User: What chemical problem does this site on an actinomycete monooxygenase pose for an antibody Fv?

Target: MSADQPGPASGGPATFVNSFTLRTSPEEFEDVFAHTARFMERQPGFLGYTLVRHLEKPHSYVNIARWSDVAAFRAAVGQTDFRPHAEALRAISTSSSNLYLERHSAIGEAR

Starting Fv: VH: QVQLVQSGAEVKKPGASVKVSCKAFGYSLTDILIHWVRQAPGQGLEWVGWIKFNDGDTNYAQKFQGRVTMTRDTSISTAYMELSRLRSDDTAVYYCARSLTIINLMSIWGQGTMVTVSS VL: DIQMTQSPSSVSASVGDRVTIACRASESIGDKLNWYQQRPGKAPQLLIYAADLLRSGVPSRFSGSGSGTDFTLTINSLQPEDFATYYCQQVKSSPFTFGGGTKLEIK

Predicted starting complex, target first:
Amino acid sequence: MSADQPGPASGGPATFVNSFTLRTSPEEFEDVFAHTARFMERQPGFLGYTLVRHLEKPHSYVNIARWSDVAAFRAAVGQTDFRPHAEALRAISTSSSNLYLERHSAIGEAR
Amino acid sequence: QVQLVQSGAEVKKPGASVKVSCKAFGYSLTDILIHWVRQAPGQGLEWVGWIKFNDGDTNYAQKFQGRVTMTRDTSISTAYMELSRLRSDDTAVYYCARSLTIINLMSIWGQGTMVTVSS
Amino acid sequence: DIQMTQSPSSVSASVGDRVTIACRASESIGDKLNWYQQRPGKAPQLLIYAADLLRSGVPSRFSGSGSGTDFTLTINSLQPEDFATYYCQQVKSSPFTFGGGTKLEIK
Repeated sequence: MSADQPGPASGGPATFVNSFTLRTSPEEFEDVFAHTARFMERQPGFLGYTLVRHLEKPHSYVNIARWSDVAAFRAAVGQTDFRPHAEALRAISTSSSNLYLERHSAIGEAR
Repeated sequence: QVQLVQSGAEVKKPGASVKVSCKAFGYSLTDILIHWVRQAPGQGLEWVGWIKFNDGDTNYAQKFQGRVTMTRDTSISTAYMELSRLRSDDTAVYYCARSLTIINLMSIWGQGTMVTVSS
Repeated sequence: DIQMTQSPSSVSASVGDRVTIACRASESIGDKLNWYQQRPGKAPQLLIYAADLLRSGVPSRFSGSGSGTDFTLTINSLQPEDFATYYCQQVKSSPFTFGGGTKLEIK
């Protein structure tokens, strides 16, 4: 009887990209976001994030977060304790998110 | 940006009531709490209670239960605190502050309203 | 009600000094602790929330630490504009009580 082995297509680092349009001030949004980030920073598989604001549109933000794999991300957002964070962000913004597999990356050597 | 603007100073006699208003500017959200905090001259901060803007639900500190009533008018983005049967030790600056209903970030405060109770 | 005890009630320090202010809760509040600065004649301003998260726009010389019952606000490299009264507040359960305050005087 063949035991089914998972295909090699699972795993590998995942990048979560979430674009926000604010219904509140940038300052309030950044505070609510930092509270959510505190939760995420403690989750297994969280690798880091960068929150960016559009150069010319102060109410347009993007979060770029890295996770060890898709399963780690899904486990984190599936926790009951995440729900208040999602609700808070939804109260003050609209968003569009996507999950990506990391293909290539590099770190610049010059300052 | 987002700010809270309160009604002007009040002078009242013992036994009277006072109603302080707190108007929100910048954007209109109903999924917020408006807290009321007071400060007697030379004293610390004392939490009075909150009102939930979307349904008018309230929560008062036990000390004020029976004397305080908080209301709101969502059409003009305004919360109110009424304190009845005033006495001299109710003399204080009354602040409003807002937070989201699901997190306790009281990051936006009104300028305060001085209420003086004197005979 | 959860009682919040702040110490010291006042402190005098010079520009450039490091100052610490303590806050103790009568029962565990987790990280549900805010810090405020109140300049004379002004409304309180939130500095720190969730015990150690700096409010957007607050200078990095301010920091918070602690969890459970014991919390600390630290100001590094004290500046003249830091003259104010500082309050802690628990936000775990109603009534959301404040500490008694710490007046910071700049020499």

Expert: The largely helical surface mixes acidic side chains, exposed arginines and nonpolar patches, so a binder must accommodate both charges while covering hydrophobic ground. All structures and binding effects here are computed, with nothing measured. H: and L: mark the binder's heavy and light chains, unprefixed residues are the target's, and numbering runs sequentially along each chain. The baseline is the best design so far.

User: How would you classify glutamate in place of both H:Asp31 and L:Arg55?

Expert: As strongly affinity-reducing, by prediction. H:Asp31 grazes Ala91, while L:Arg55 forms a salt bridge with target Asp31. Reversing that charge plausibly causes repulsion, but the variant has no reliable pose to inspect.

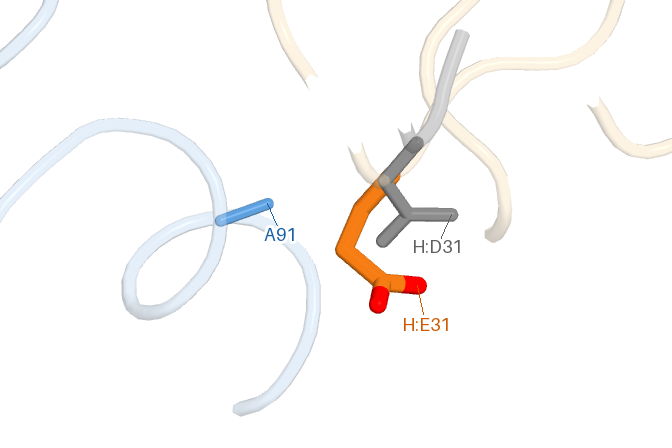
Glutamate in place of H:Asp31 near Ala91, with the old side chain gray, the new orange and the target blue. These views use one predicted model apiece and draw its polar contacts as dashes; only those that persist from model to model count as bonds in the text.

User: Does tyrosine in place of H:Ile102, with phenylalanine in place of H:Met106, raise, lower or preserve binding?

Expert: It raises predicted binding, and both changes enter the baseline. Tyrosine keeps isoleucine's contacts with Pro84 and Glu87, perhaps offering proline a broader face. Neither residue at H:106 touches the target steadily, though an indirect contribution remains possible.

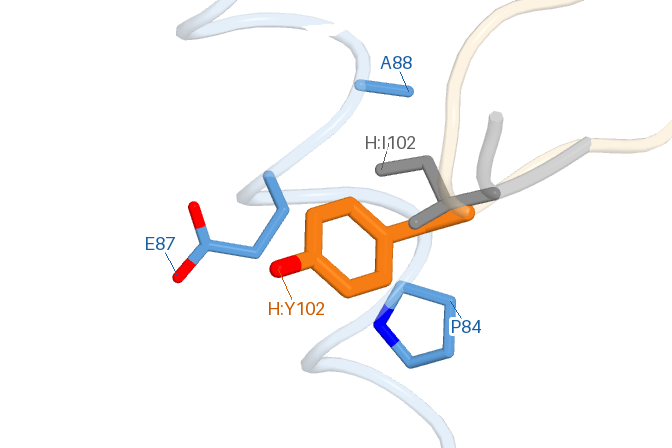
Tyrosine in place of H:Ile102, with Pro84, Glu87 and Ala88.

User: Does glutamate in place of L:Ser56 make a better or worse binder?

Expert: A far worse one, as modelled. The backbone hydrogen bond to target Asp31 survives, but the new carboxylate lies near Glu30, which probably repels it.

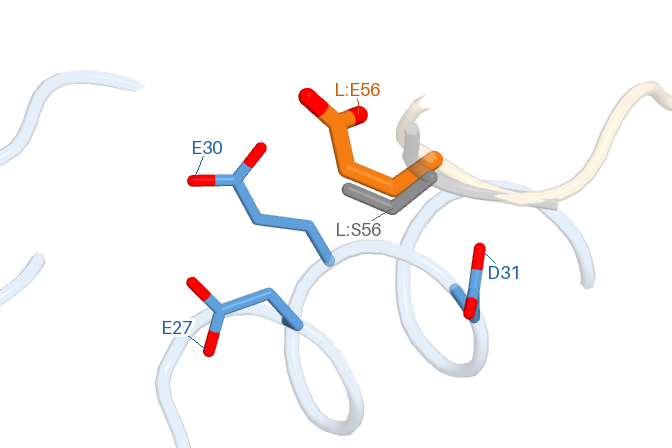
Glutamate in place of L:Ser56, with target Glu27, Glu30 and Asp31.

User: Would glutamate in place of L:Asp52, with glutamine in place of L:Arg55, alter binding?

Expert: Yes, predicted binding is much weaker, with no dependable pose. L:Asp52 pairs with Arg38 in the baseline, where L:Arg55 now only brushes target Asp31. Lengthening the acid or removing the positive charge could each matter.

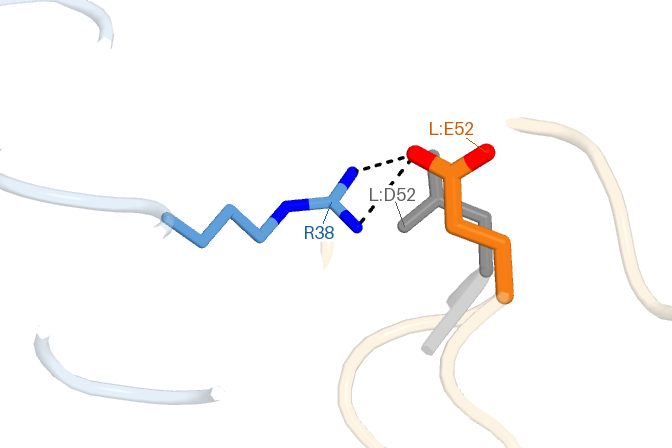
Glutamate in place of L:Asp52, with Arg38.

User: What does leucine in place of H:Asp31, with glutamate in place of L:Asp52, do to affinity?

Expert: It sharply lowers computed affinity. Leucine still meets Ala91 and removes a like charge near Glu87, while glutamate still pairs with Arg38. H:Tyr27 loses its hydrogen bond to His59, but the contacts hardly explain so large a drop.

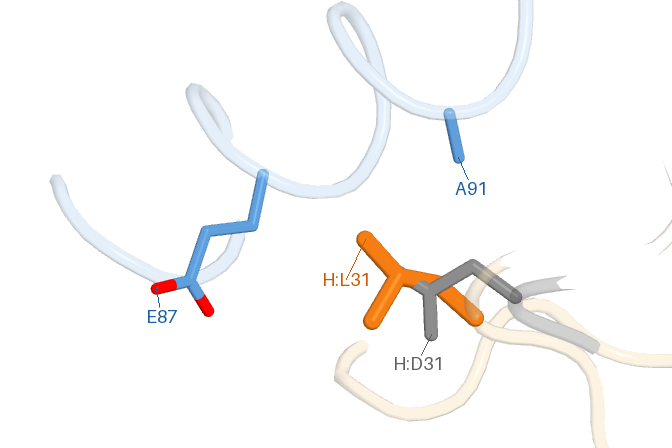
Leucine in place of H:Asp31, with Glu87 and Ala91.

User: Does valine in place of H:Ile108, with isoleucine in place of L:Tyr49, outperform the baseline?

Expert: No, it is predicted to underperform. Isoleucine still rests against target Asp31 but loses the framework tyrosine's hydrogen bond to that backbone and its packing against His35. Valine gives up only a marginal Glu28 contact, so losing tyrosine seems the likelier cause.

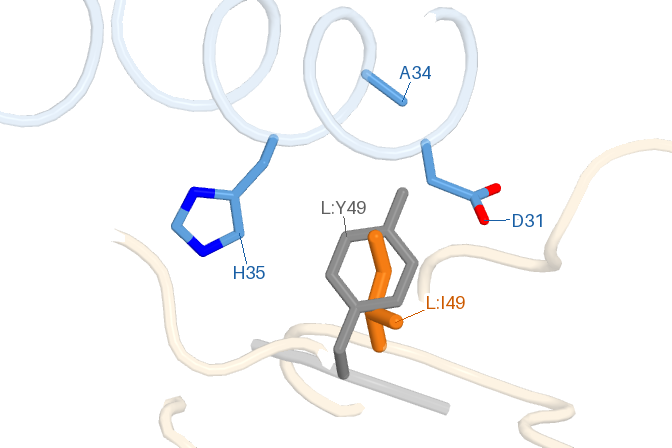
Isoleucine in place of L:Tyr49, with target Asp31, Ala34 and His35.

User: How would you classify leucine in place of H:Ile103, with methionine in place of H:Leu105?

Expert: As affinity-enhancing in the model, so both join the baseline. Within CDR-H3, H:103 trades Pro84 and Ala88 for Val32 while keeping His35. Methionine reaches target Asp31, where its predecessor has no stable contact, and L:Asp31 and L:Ala50 regain bonds to Arg38. Either new shape may improve the fit.

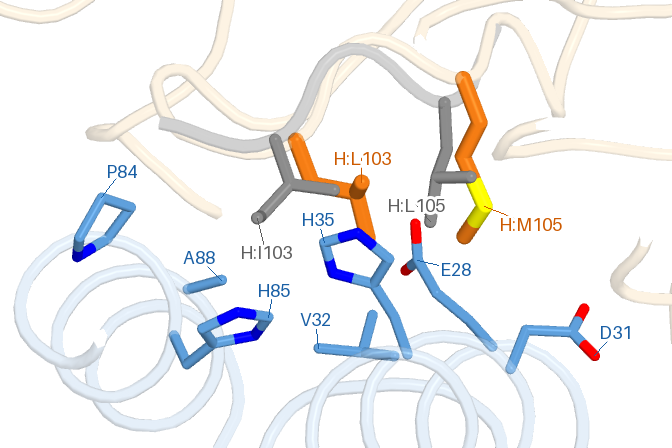
Leucine in place of H:Ile103 and methionine in place of H:Leu105, with target Asp31, Val32 and His35.

User: Does methionine in place of H:Asp31, with valine in place of L:Tyr49, raise, lower or preserve binding?

Expert: It greatly lowers predicted binding. Methionine retains the Ala91 contact, but valine merely skims His35, losing tyrosine's packing and hydrogen bond at target Asp31. Valine's short reach probably contributes.

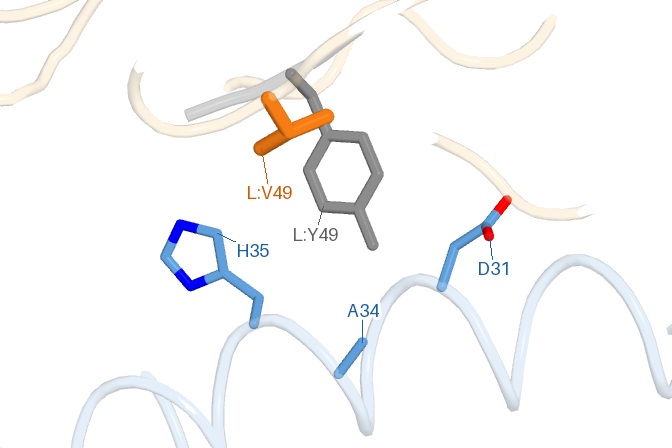
Valine in place of L:Tyr49, with target Asp31, Ala34 and His35.

User: Is the binder better or worse with histidine in place of both H:Arg98 and L:Tyr49?

Expert: Worse, by prediction. At H:98, the shorter, mostly neutral histidine loses the salt bridge to Glu28. L:His49 hydrogen-bonds to His35 instead of the backbone of target Asp31, apparently without making up the loss.

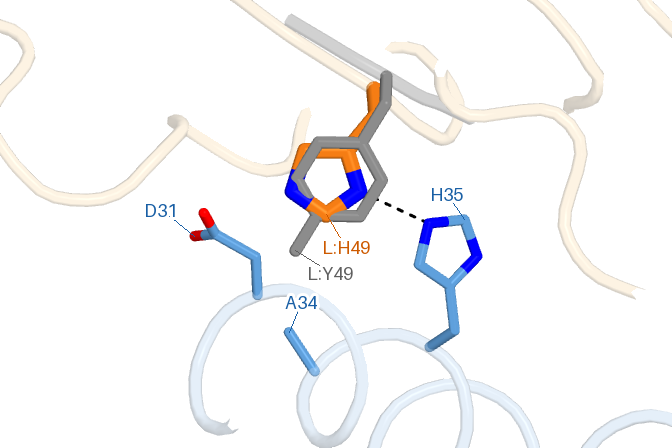
Histidine in place of L:Tyr49, with target Asp31, Ala34 and His35.

User: Would glycine in place of H:Asp31, with isoleucine in place of H:Leu103, bind any differently?

Expert: Yes, far more weakly in the model. Glycine has little hold on Ala91, and isoleucine leaves Val32 for Pro84 and Ala88 again. This fits a preference for leucine, although glycine could also loosen CDR-H1.

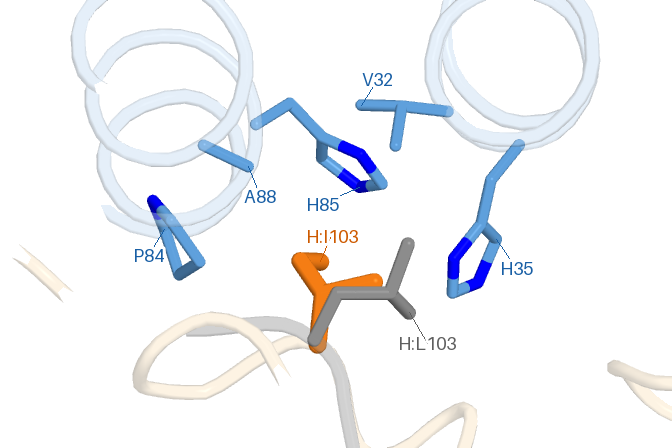
Isoleucine in place of H:Leu103, with Val32, His35, Pro84 and Ala88.

User: What happens to affinity with isoleucine in place of H:Asp31 and tyrosine in place of H:Leu103?

Expert: Predicted affinity falls steeply. Isoleucine keeps Ala91, and tyrosine keeps Val32 and His35 while adding hydrogen bonds to Thr36 and His85. However, H:Tyr27 loses interactions with Arg23, Ser25 and His59, so local gains may come at a cost elsewhere.

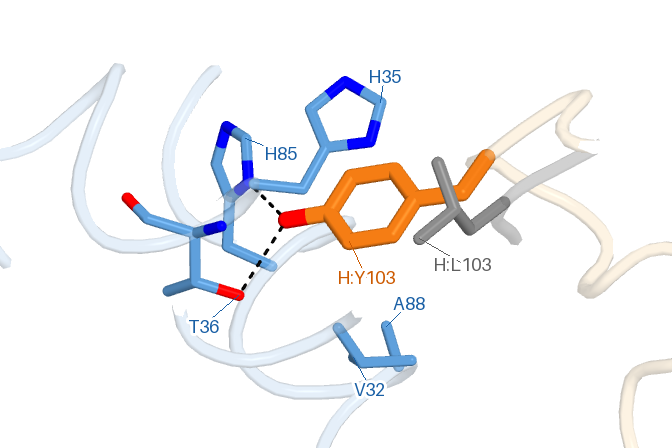
Tyrosine in place of H:Leu103, with Val32, His35, Thr36 and His85.

User: Does glutamine in place of H:Arg98, with glycine in place of H:Ser107, beat the baseline?

Expert: No, its expected binding is weaker. Arginine's salt bridge and serine's faint contact with Glu28 both vanish, probably leaving that carboxylate poorly partnered.

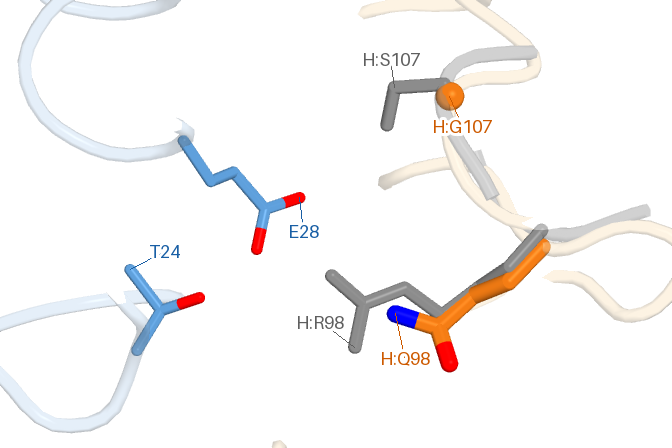
Glutamine in place of H:Arg98 and glycine in place of H:Ser107, with Thr24 and Glu28.

User: How would you classify serine in place of H:Leu103, with tyrosine in place of L:Asp52?

Expert: As affinity-reducing, by prediction. Small, polar serine gives up the packing against Val32 and His35. Tyrosine lies against Arg38 but cannot replace aspartate's salt bridge. Either loss could be responsible.

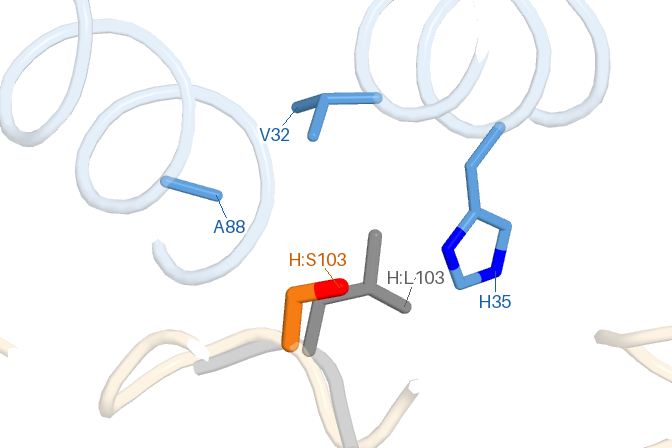
Serine in place of H:Leu103, with Val32, His35 and Ala88.

User: Does asparagine in place of H:Tyr102, with tyrosine in place of L:Ser56, raise, lower or preserve binding?

Expert: It roughly preserves predicted binding, and the baseline stays. Asparagine keeps Pro84 and Glu87, adding a hydrogen bond to the latter. Tyrosine loses serine's side-chain bond to target Asp31 but adds uncharged packing against Glu30. The changes may be harmless or may cancel.

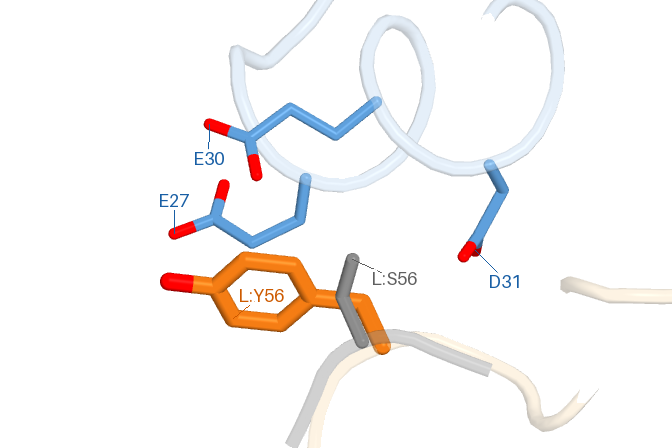
Tyrosine in place of L:Ser56, with target Glu27, Glu30 and Asp31.

User: Does tryptophan in place of H:Tyr27, with serine in place of H:Asp31, make a better or worse binder?

Expert: A worse one, as computed. Tyrosine nestles against Arg23, Thr24 and Ser25 and hydrogen-bonds to His59. Tryptophan, perhaps too bulky, holds none of these, and serine scarcely reaches Ala91.

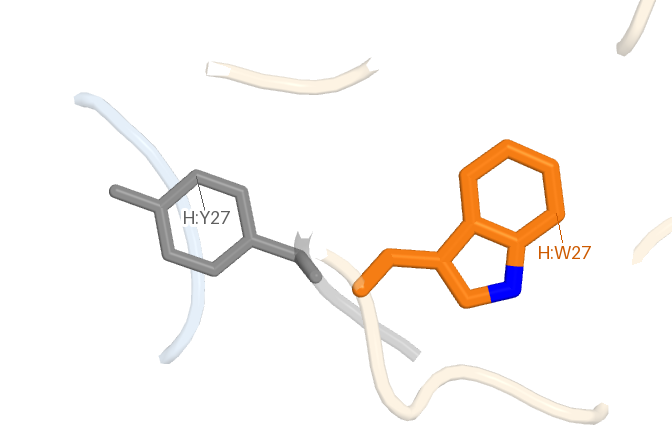
Tryptophan in place of H:Tyr27, with the old binder overlaid on the new pose and no target residue near enough to draw.

User: Would tryptophan in place of L:Leu53, with tyrosine in place of L:Leu54, alter binding?

Expert: Yes, it is predicted to be much weaker. L:Leu53 sits against His35 and Arg38, while L:Leu54 grazes target Asp31. Two aromatic side chains may crowd CDR-L2, but no trustworthy pose is available to check.

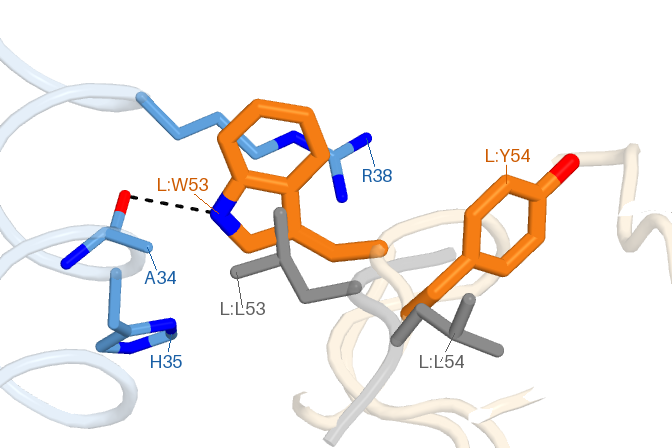
Tryptophan in place of L:Leu53 and tyrosine in place of L:Leu54, with Ala34, His35 and Arg38.

User: What does asparagine in place of H:Ser107 do to affinity?

Expert: It raises predicted affinity and joins the baseline. Serine hardly reaches Glu28, whereas the longer amide donates a hydrogen bond to it. As this change comes alone, that bond is the likely explanation.

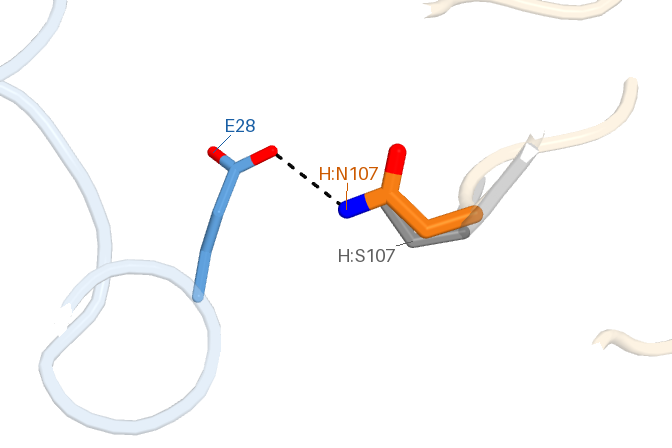
Asparagine in place of H:Ser107, with Glu28.

User: Which design is best overall, and what does this target want?

Expert: The best carries H:Tyr102, H:Leu103, H:Met105, H:Phe106 and H:Asn107, and is predicted to bind far better than the start.

Final Fv: VH: QVQLVQSGAEVKKPGASVKVSCKAFGYSLTDILIHWVRQAPGQGLEWVGWIKFNDGDTNYAQKFQGRVTMTRDTSISTAYMELSRLRSDDTAVYYCARSLTYLNMFNIWGQGTMVTVSS VL: DIQMTQSPSSVSASVGDRVTIACRASESIGDKLNWYQQRPGKAPQLLIYAADLLRSGVPSRFSGSGSGTDFTLTINSLQPEDFATYYCQQVKSSPFTFGGGTKLEIK

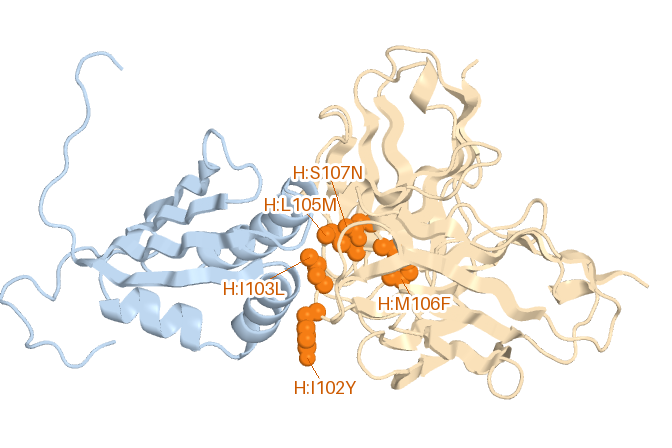
The final complex, with the target pale blue, the binder pale orange and changed side chains as orange spheres.

The predictions favor matched polar partners: positive H:Arg98 and the amide of H:Asn107 for Glu28, the short acid L:Asp52 for Arg38, and the hydroxyl of L:Tyr49 for the backbone of target Asp31. They also favor leucine-sized packing at H:103 and L:53 around His35, with H:Tyr27 against the target's loops. H:Tyr102 covers Pro84, though asparagine may serve, and flexible H:Met105 reaches target Asp31.

They disfavor an acid at L:56 and, less certainly because those changes come in pairs, losing the charge of L:Arg55, enlarging L:Leu53 and L:Leu54, or replacing H:Asp31, whose modest contacts do not explain its apparent importance.